# Tuning a minibinder against TonB

A tyrosine on one of the target's helices marks the binding site on the Bacteroidota energy transducer TonB, beside a hydrophobic patch and an open strand edge. All structures and mutation effects here come from computation, not from experiment.

Target: MKKIISIFTLIILCSISYGQDQKEEFTIVENMPIFKGCEKKKTQSKRDQCTNVELYKFIVKNVRYPKDLFGQGLSGTTYVTFRVDTTGKVIDERIEGKFPGESGYKFDEEALKVVRQIPTMTPGMTKGEPQAVQYTIPVRFSEK

Starting 63-residue binder: QYPKYEIELKSFFVRKEGDKYIVTRLILKREDGEDEPDEQEEEFIVDTLEDAKEIINSFEKND

Modelled complex:
Amino acid sequence: MKKIISIFTLIILCSISYGQDQKEEFTIVENMPIFKGCEKKKTQSKRDQCTNVELYKFIVKNVRYPKDLFGQGLSGTTYVTFRVDTTGKVIDERIEGKFPGESGYKFDEEALKVVRQIPTMTPGMTKGEPQAVQYTIPVRFSEK
Amino acid sequence: QYPKYEIELKSFFVRKEGDKYIVTRLILKREDGEDEPDEQEEEFIVDTLEDAKEIINSFEKND
């Protein structure tokens, strides 16, 4: 049984370049950005847990395998980075780790397209001031 | 038969509770034609932020 007693939330910025000698950095924010609809939860912990699931669910539900690449058995991961700015808008979306191969850019563009559709969030806060927060999300595409 | 696809997201979240760090590993998988993703969560309780980073790094190294 796991207990949740007291919460000080840490953002893990998984800004990892696979195959490169880069370190993982943690940005500490008192209040993480809150995904649309998660504001109603009564505690910071519940809002964070709601956001962690709902933000990633939004991405996984909307990302599509590029139809013109079916039949080639292509599977791999694209790493998409974006920031939730001080107004809660998603900006600066970019690919941090490309899907492998010459056709990989089509998977990368699909991930970018979906991230651009993320609705405006409640911005992160530190000491009563809005703070930008960066995310890097691995999106794995598999042909089964 | 037409090929099917799967989209998978794996992510880690770290929070501090008292003297411990809780690492949550979230795995979401969605196949073509499904409305809702399959959701799996794992939790790891460690004493330090460095231990939390090691857990995350170990999964990323092996994936």

That tyrosine is the target's Tyr56. The binder's first strand pairs with target Arg140, Ser142 and Lys144, while its second lies against the helix. Each candidate mutates the incumbent, the best binder so far.

## 1. Glu6Asp + Glu17Gly

Following Glu6Asp + Glu17Gly, the binder is predicted to bind about as strongly as before, and the starting design stays. The shorter Asp6 keeps its backbone hydrogen bond to target Ser142 but loses the salt bridge to Lys144. Gly17 gives up target Ile4 and Ser6. Both glutamate side chains seem dispensable.

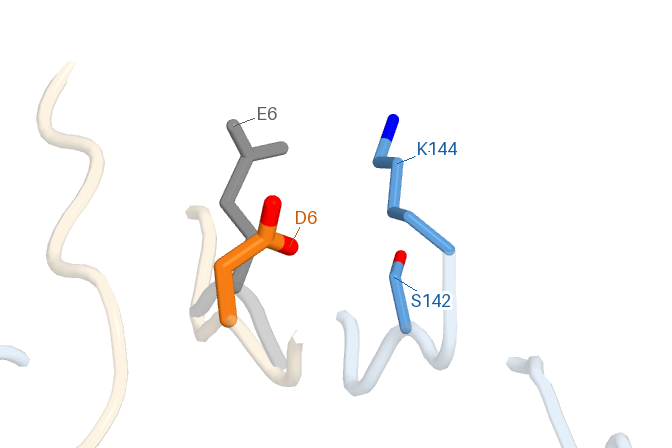
Glu6Asp, with the old side chain gray, the new one orange, and target Ser142 and Lys144 blue. Only one of the repeated predictions is pictured each time, with dashes for its possible hydrogen bonds; the text counts only contacts that most of the models share.

## 2. Tyr5Phe + Phe44Asn

For the Tyr5Phe + Phe44Asn variant, modelled binding is essentially unchanged, and neither mutation is kept. On the first strand, Phe5 still rests against target Tyr65 and Phe70, trading Arg64 for Glu143, so the hydroxyl appears optional. Binder position 44, on the third strand, has no lasting contact either way.

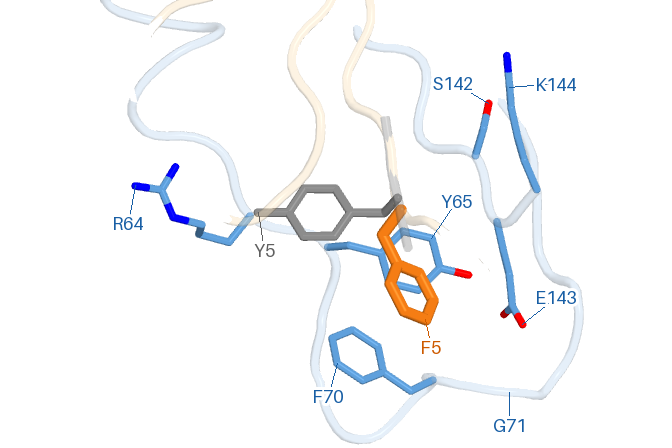
Tyr5Phe among target Arg64, Tyr65, Phe70 and Glu143.

## 3. Pro3Lys + Ser11Leu

Relative to the incumbent, Pro3Lys + Ser11Leu makes the predicted interaction stronger, and both mutations carry forward. Leu11 drops serine's hydrogen bond to target Tyr56 but offers the ring more nonpolar surface, a plausible source of the gain. In the opening loop, Lys3 grazes target Lys144, whereas proline lay against Glu143. The shifted binder also gains salt bridges from Glu31 and Glu39 to target Lys144 and Lys57 respectively, so the credit cannot be assigned.

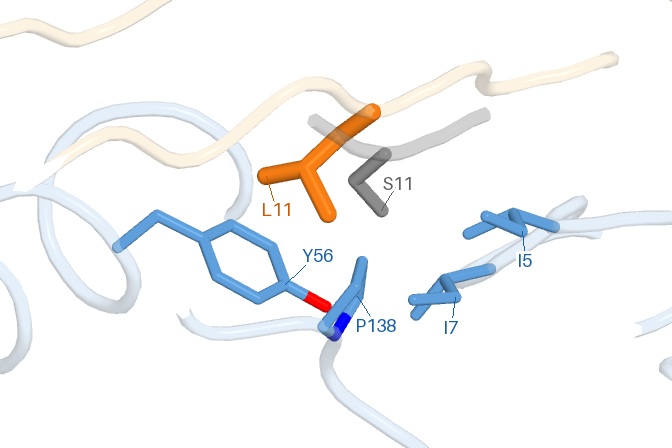
Ser11Leu near target Tyr56 and Pro138.

## 4. Leu9Tyr + Arg15Lys

Against the target, the Leu9Tyr + Arg15Lys form is predicted to perform far worse than the incumbent and is discarded. It cannot be placed reliably. Leu9 nestles among target Tyr56, Ile59, Val60, Ile137 and Val139, where tyrosine is probably too bulky and polar. Arg15 only brushes target Ser45 and Gln49, making its conservative replacement the lesser suspect.

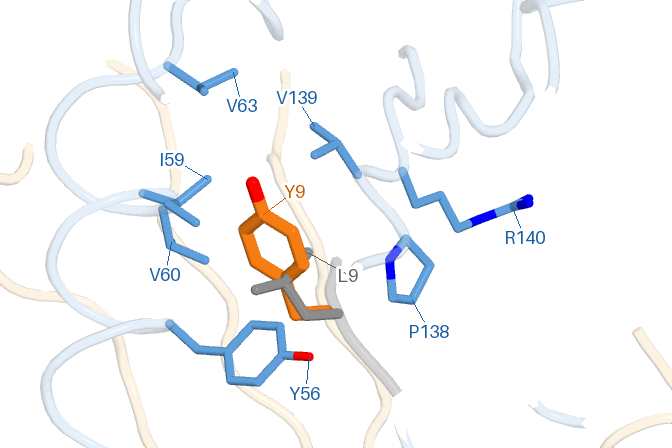
Leu9Tyr with target Tyr56, Ile59, Val60 and Val139.

## 5. Leu28Pro + Asn57Arg

With Leu28Pro + Asn57Arg, computed binding comes out far weaker, and the incumbent stands. The binder sits differently: Pro28 loses leucine's contacts with target Tyr56, Lys57 and Val60, while Arg57 on the binder's helix skims target Tyr79. Proline lacks a backbone amide hydrogen and may also distort the second strand.

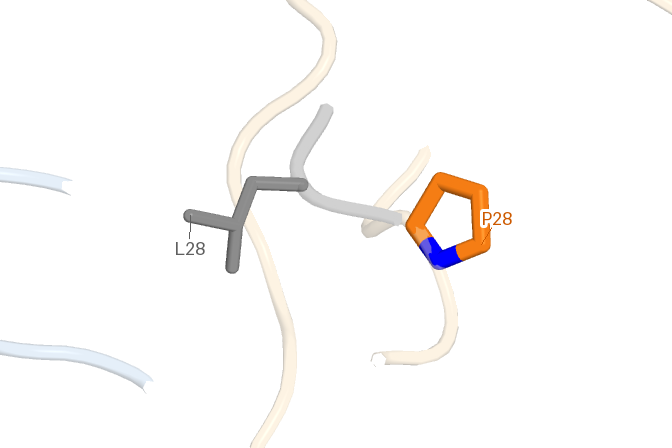
Leu28Pro, with the old binder laid onto the new pose and no target residue near enough to draw.

## 6. Lys3Ala + Lys4Gln

Following Lys3Ala + Lys4Gln, the binder is expected to bind about as strongly as before, so both lysines stay. Ala3 still grazes target Lys144, and Gln4 preserves both the backbone bond to it and the contact with target Phe70. Neither positive charge seems necessary.

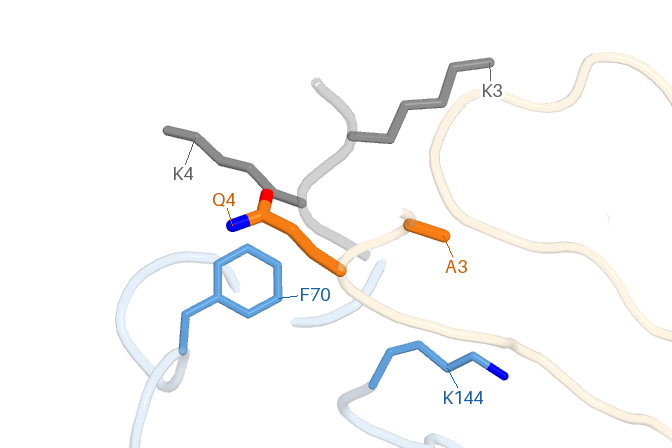
Lys3Ala + Lys4Gln beside target Phe70 and Lys144.

## 7. Leu9Lys + Arg30Lys

For the Leu9Lys + Arg30Lys variant, predicted binding deteriorates sharply, and the pair is dropped. No dependable complex emerges. Lys9 would bury a charge in the hydrophobic pocket, and Lys30 may not reproduce arginine's hydrogen bonds to the backbone of target Val60 and Val63. Either could be responsible.

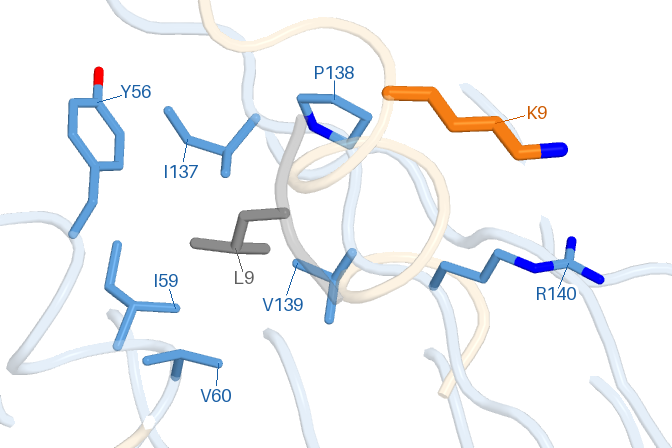
Leu9Lys laid onto the earlier design's pose, with target Tyr56, Ile59, Val60 and Val139.

## 8. Tyr5Asp + Glu60Leu

Relative to the incumbent, Tyr5Asp + Glu60Leu makes the modelled interaction weaker and is not kept. Asp5 still meets target Tyr65 and Phe70 but loses Arg64, and a small carboxylate probably suits those rings poorly. On the binder's helix, Leu60 forfeits only a glancing contact with target Lys2.

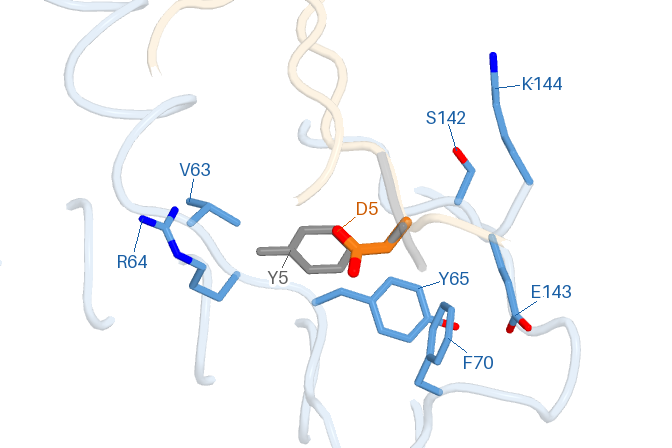
Tyr5Asp beside target Arg64, Tyr65 and Phe70.

## 9. Asp32Gln + Glu60Lys

The Asp32Gln + Glu60Lys form is predicted to perform better than the incumbent and replaces it. Where Asp32 had no lasting contact, the longer, neutral Gln32 reaches from its loop to target Arg64 and Tyr65, hydrogen bonding to the latter's backbone. The binder shifts, and its Tyr5 gains hydrogen bonds to target Glu143 and the Gly71 backbone. Lys60 holds no contact, so Gln32 is the likelier contributor, though it is not tested alone.

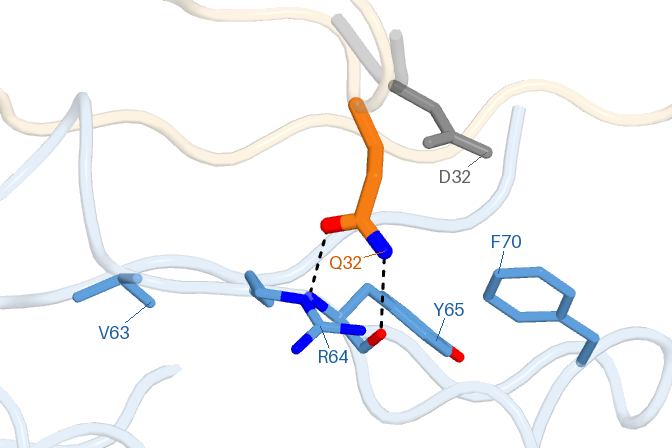
Asp32Gln with target Val63, Arg64, Tyr65 and Phe70.

## 10. Leu28Asp + Asp35Ile

With Leu28Asp + Asp35Ile, computed binding comes out far weaker than for the incumbent, which stays. The binder's placement becomes uncertain. Asp28 would set a charge against target Tyr56 and Val60, probably losing, like proline, the nonpolar cover that leucine provides. The binder's loop residue Asp35 only brushes target Lys61 beforehand.

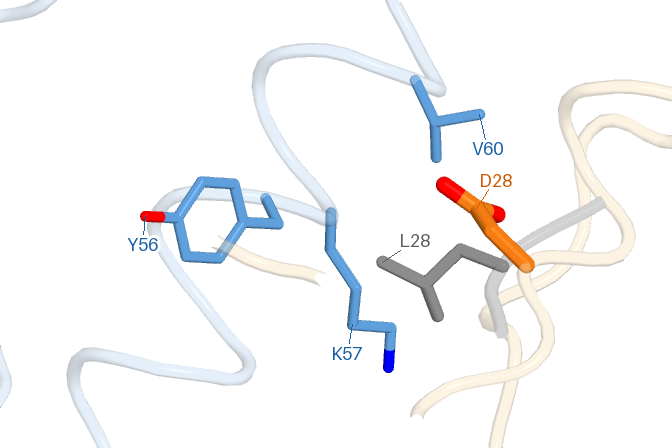
Leu28Asp laid onto the earlier design's pose, with target Tyr56, Lys57 and Val60.

## 11. Glu8Leu + Leu26Gly

Following Glu8Leu + Leu26Gly, the binder is predicted to bind more weakly, and the pair is set aside. Leu8 keeps the backbone bond to target Arg140, and Gly26 loses just a faint contact with target Asn52. Glycine may loosen the second strand, and in the shifted complex the binder's Tyr5 loses its hydrogen bonds.

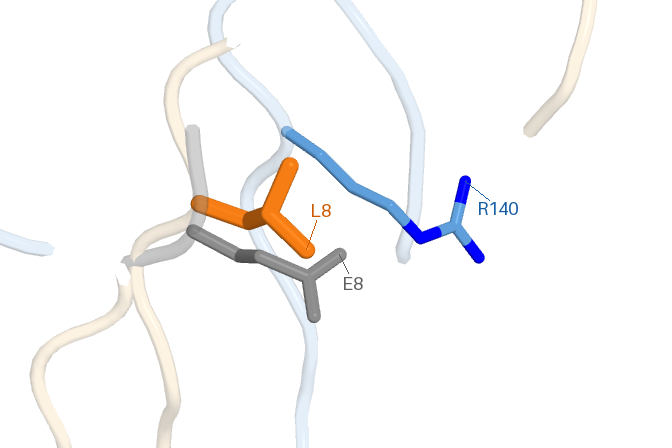
Glu8Leu next to target Arg140.

## 12. Tyr5Trp + Glu41Leu

For the Tyr5Trp + Glu41Leu variant, modelled binding holds about level, leaving the incumbent in place. Trp5 retains target Tyr65 and Phe70 without tyrosine's hydrogen bonds, and binder Gln32 loses its bond too. Third-strand Leu41 skims target Gln49 and Val53, while binder Arg15 and Glu17 gain hydrogen bonds nearby, to no net benefit.

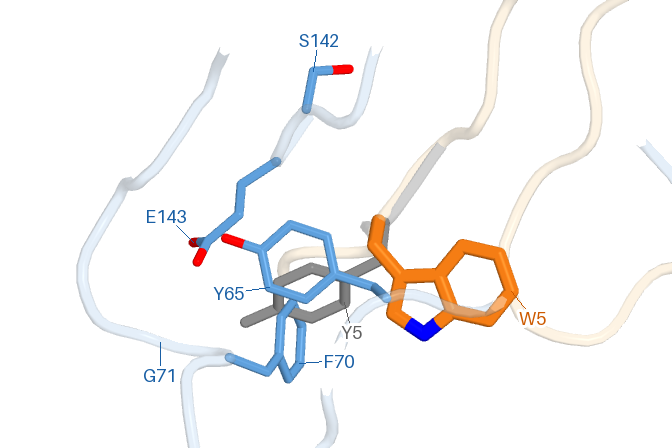
Tyr5Trp with target Tyr65, Phe70, Gly71 and Glu143.

## 13. Arg30Ile + Ile56Leu

Relative to the incumbent, Arg30Ile + Ile56Leu makes the predicted interaction weaker and is dropped. Ile30 still lies against target Val60 and Lys61, but its side chain cannot hydrogen bond to the backbone of Val60 and Val63. Binder Tyr5 also loses its bonds. These losses probably outweigh the new contact between Leu56, on the binder's helix, and target Phe26.

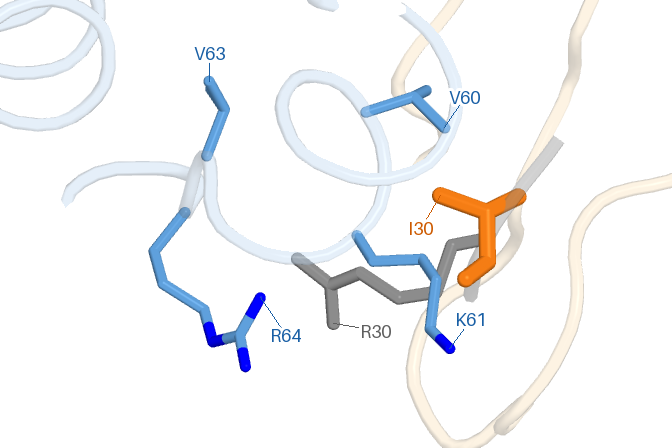
Arg30Ile beside target Val60, Lys61, Val63 and Arg64.

## 14. Tyr5Trp + Ile45Val

The Tyr5Trp + Ile45Val form is expected to perform on a par with the incumbent and is not adopted. Third-strand position 45 makes no lasting contact. Trp5 again meets target Tyr65 and Phe70, its larger ring perhaps offsetting the hydrogen bonds lost at binder positions 5 and 32.

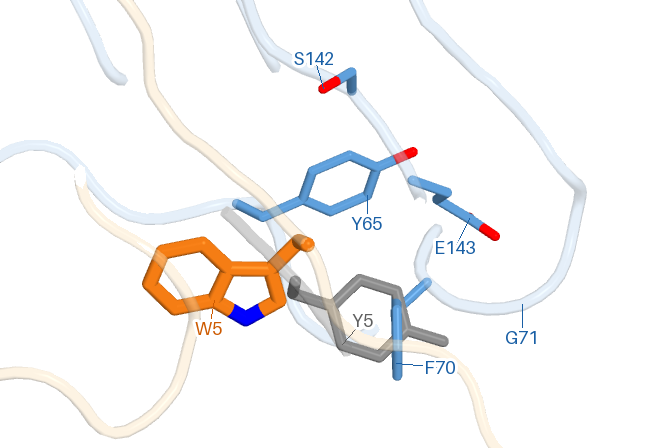
Tyr5Trp near target Tyr65, Phe70 and Glu143.

## 15. Tyr5Trp + Asn57Glu

With Tyr5Trp + Asn57Glu, computed binding comes out about equal, and the incumbent remains. Trp5 now touches target Arg64 as well as Tyr65 and Phe70, while binder Gln32 lets go of Arg64 and the Tyr65 backbone, apparently an even trade. The binder's Glu57, like the asparagine before it, does not engage the target.

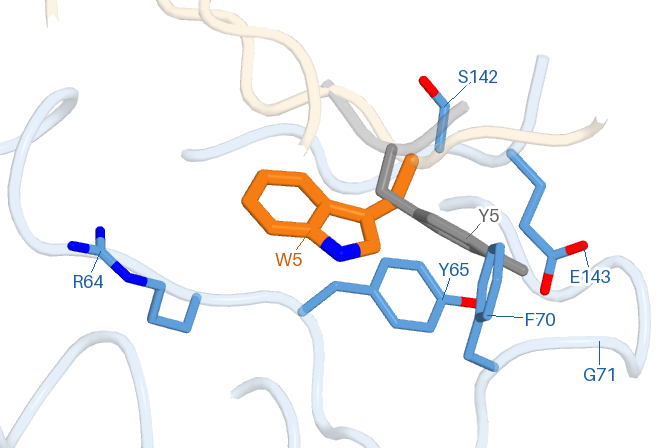
Tyr5Trp among target Arg64, Tyr65 and Phe70.

## 16. Phe12Tyr + Tyr21Trp

Following Phe12Tyr + Tyr21Trp, predicted binding is about as strong as before, and neither mutation is kept. Neither strand position has a persistent target contact in the incumbent or the candidate, which probably explains the tie.

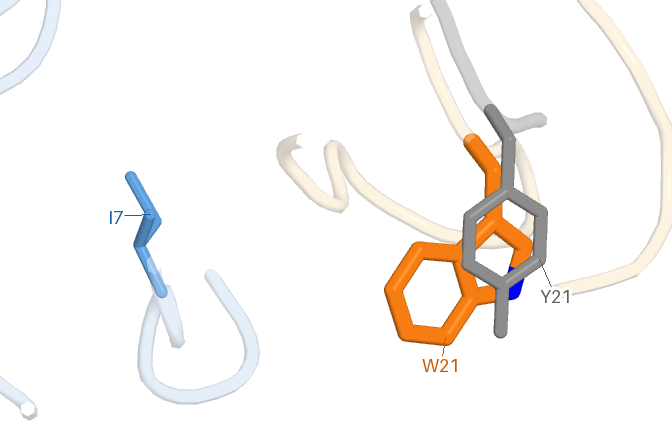
Tyr21Trp with target Ile7.

## The resulting design

The best design is candidate 9, which carries Pro3Lys + Ser11Leu + Asp32Gln + Glu60Lys. It is predicted to bind better than the starting binder, with a confidently modelled interface.

Final binder: QYKKYEIELKLFFVRKEGDKYIVTRLILKREQGEDEPDEQEEEFIVDTLEDAKEIINSFKKND

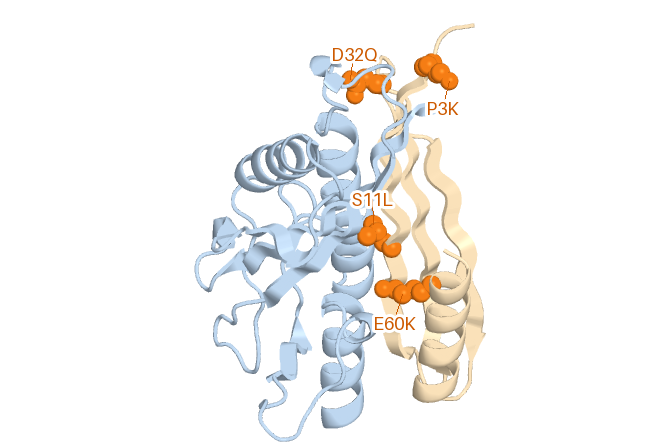
The final complex, with the target pale blue, the binder pale orange and the side chains that differ from the start as orange spheres.

## What this target wants

The predictions favor a binder strand whose positions 4, 6 and 8 pair with target Lys144, Ser142 and Arg140 through the backbone. Beside it, they favor nonpolar side chains over target Tyr56 and Val60: leucine at 9 and 28, supported by Ile7, Leu11 and Phe13.

At the rim, they favor an aromatic ring at binder position 5 against target Tyr65 and Phe70, with tyrosine, phenylalanine and tryptophan all serving. Long hydrogen-bonding side chains, Arg30 and Gln32, reach the target's backbone.

Since mutations come in pairs, the cautions are inferences: avoid extra bulk or charge at binder position 9, proline or aspartate at 28, aspartate at 5, a purely nonpolar residue at 30, and possibly glycine at 26.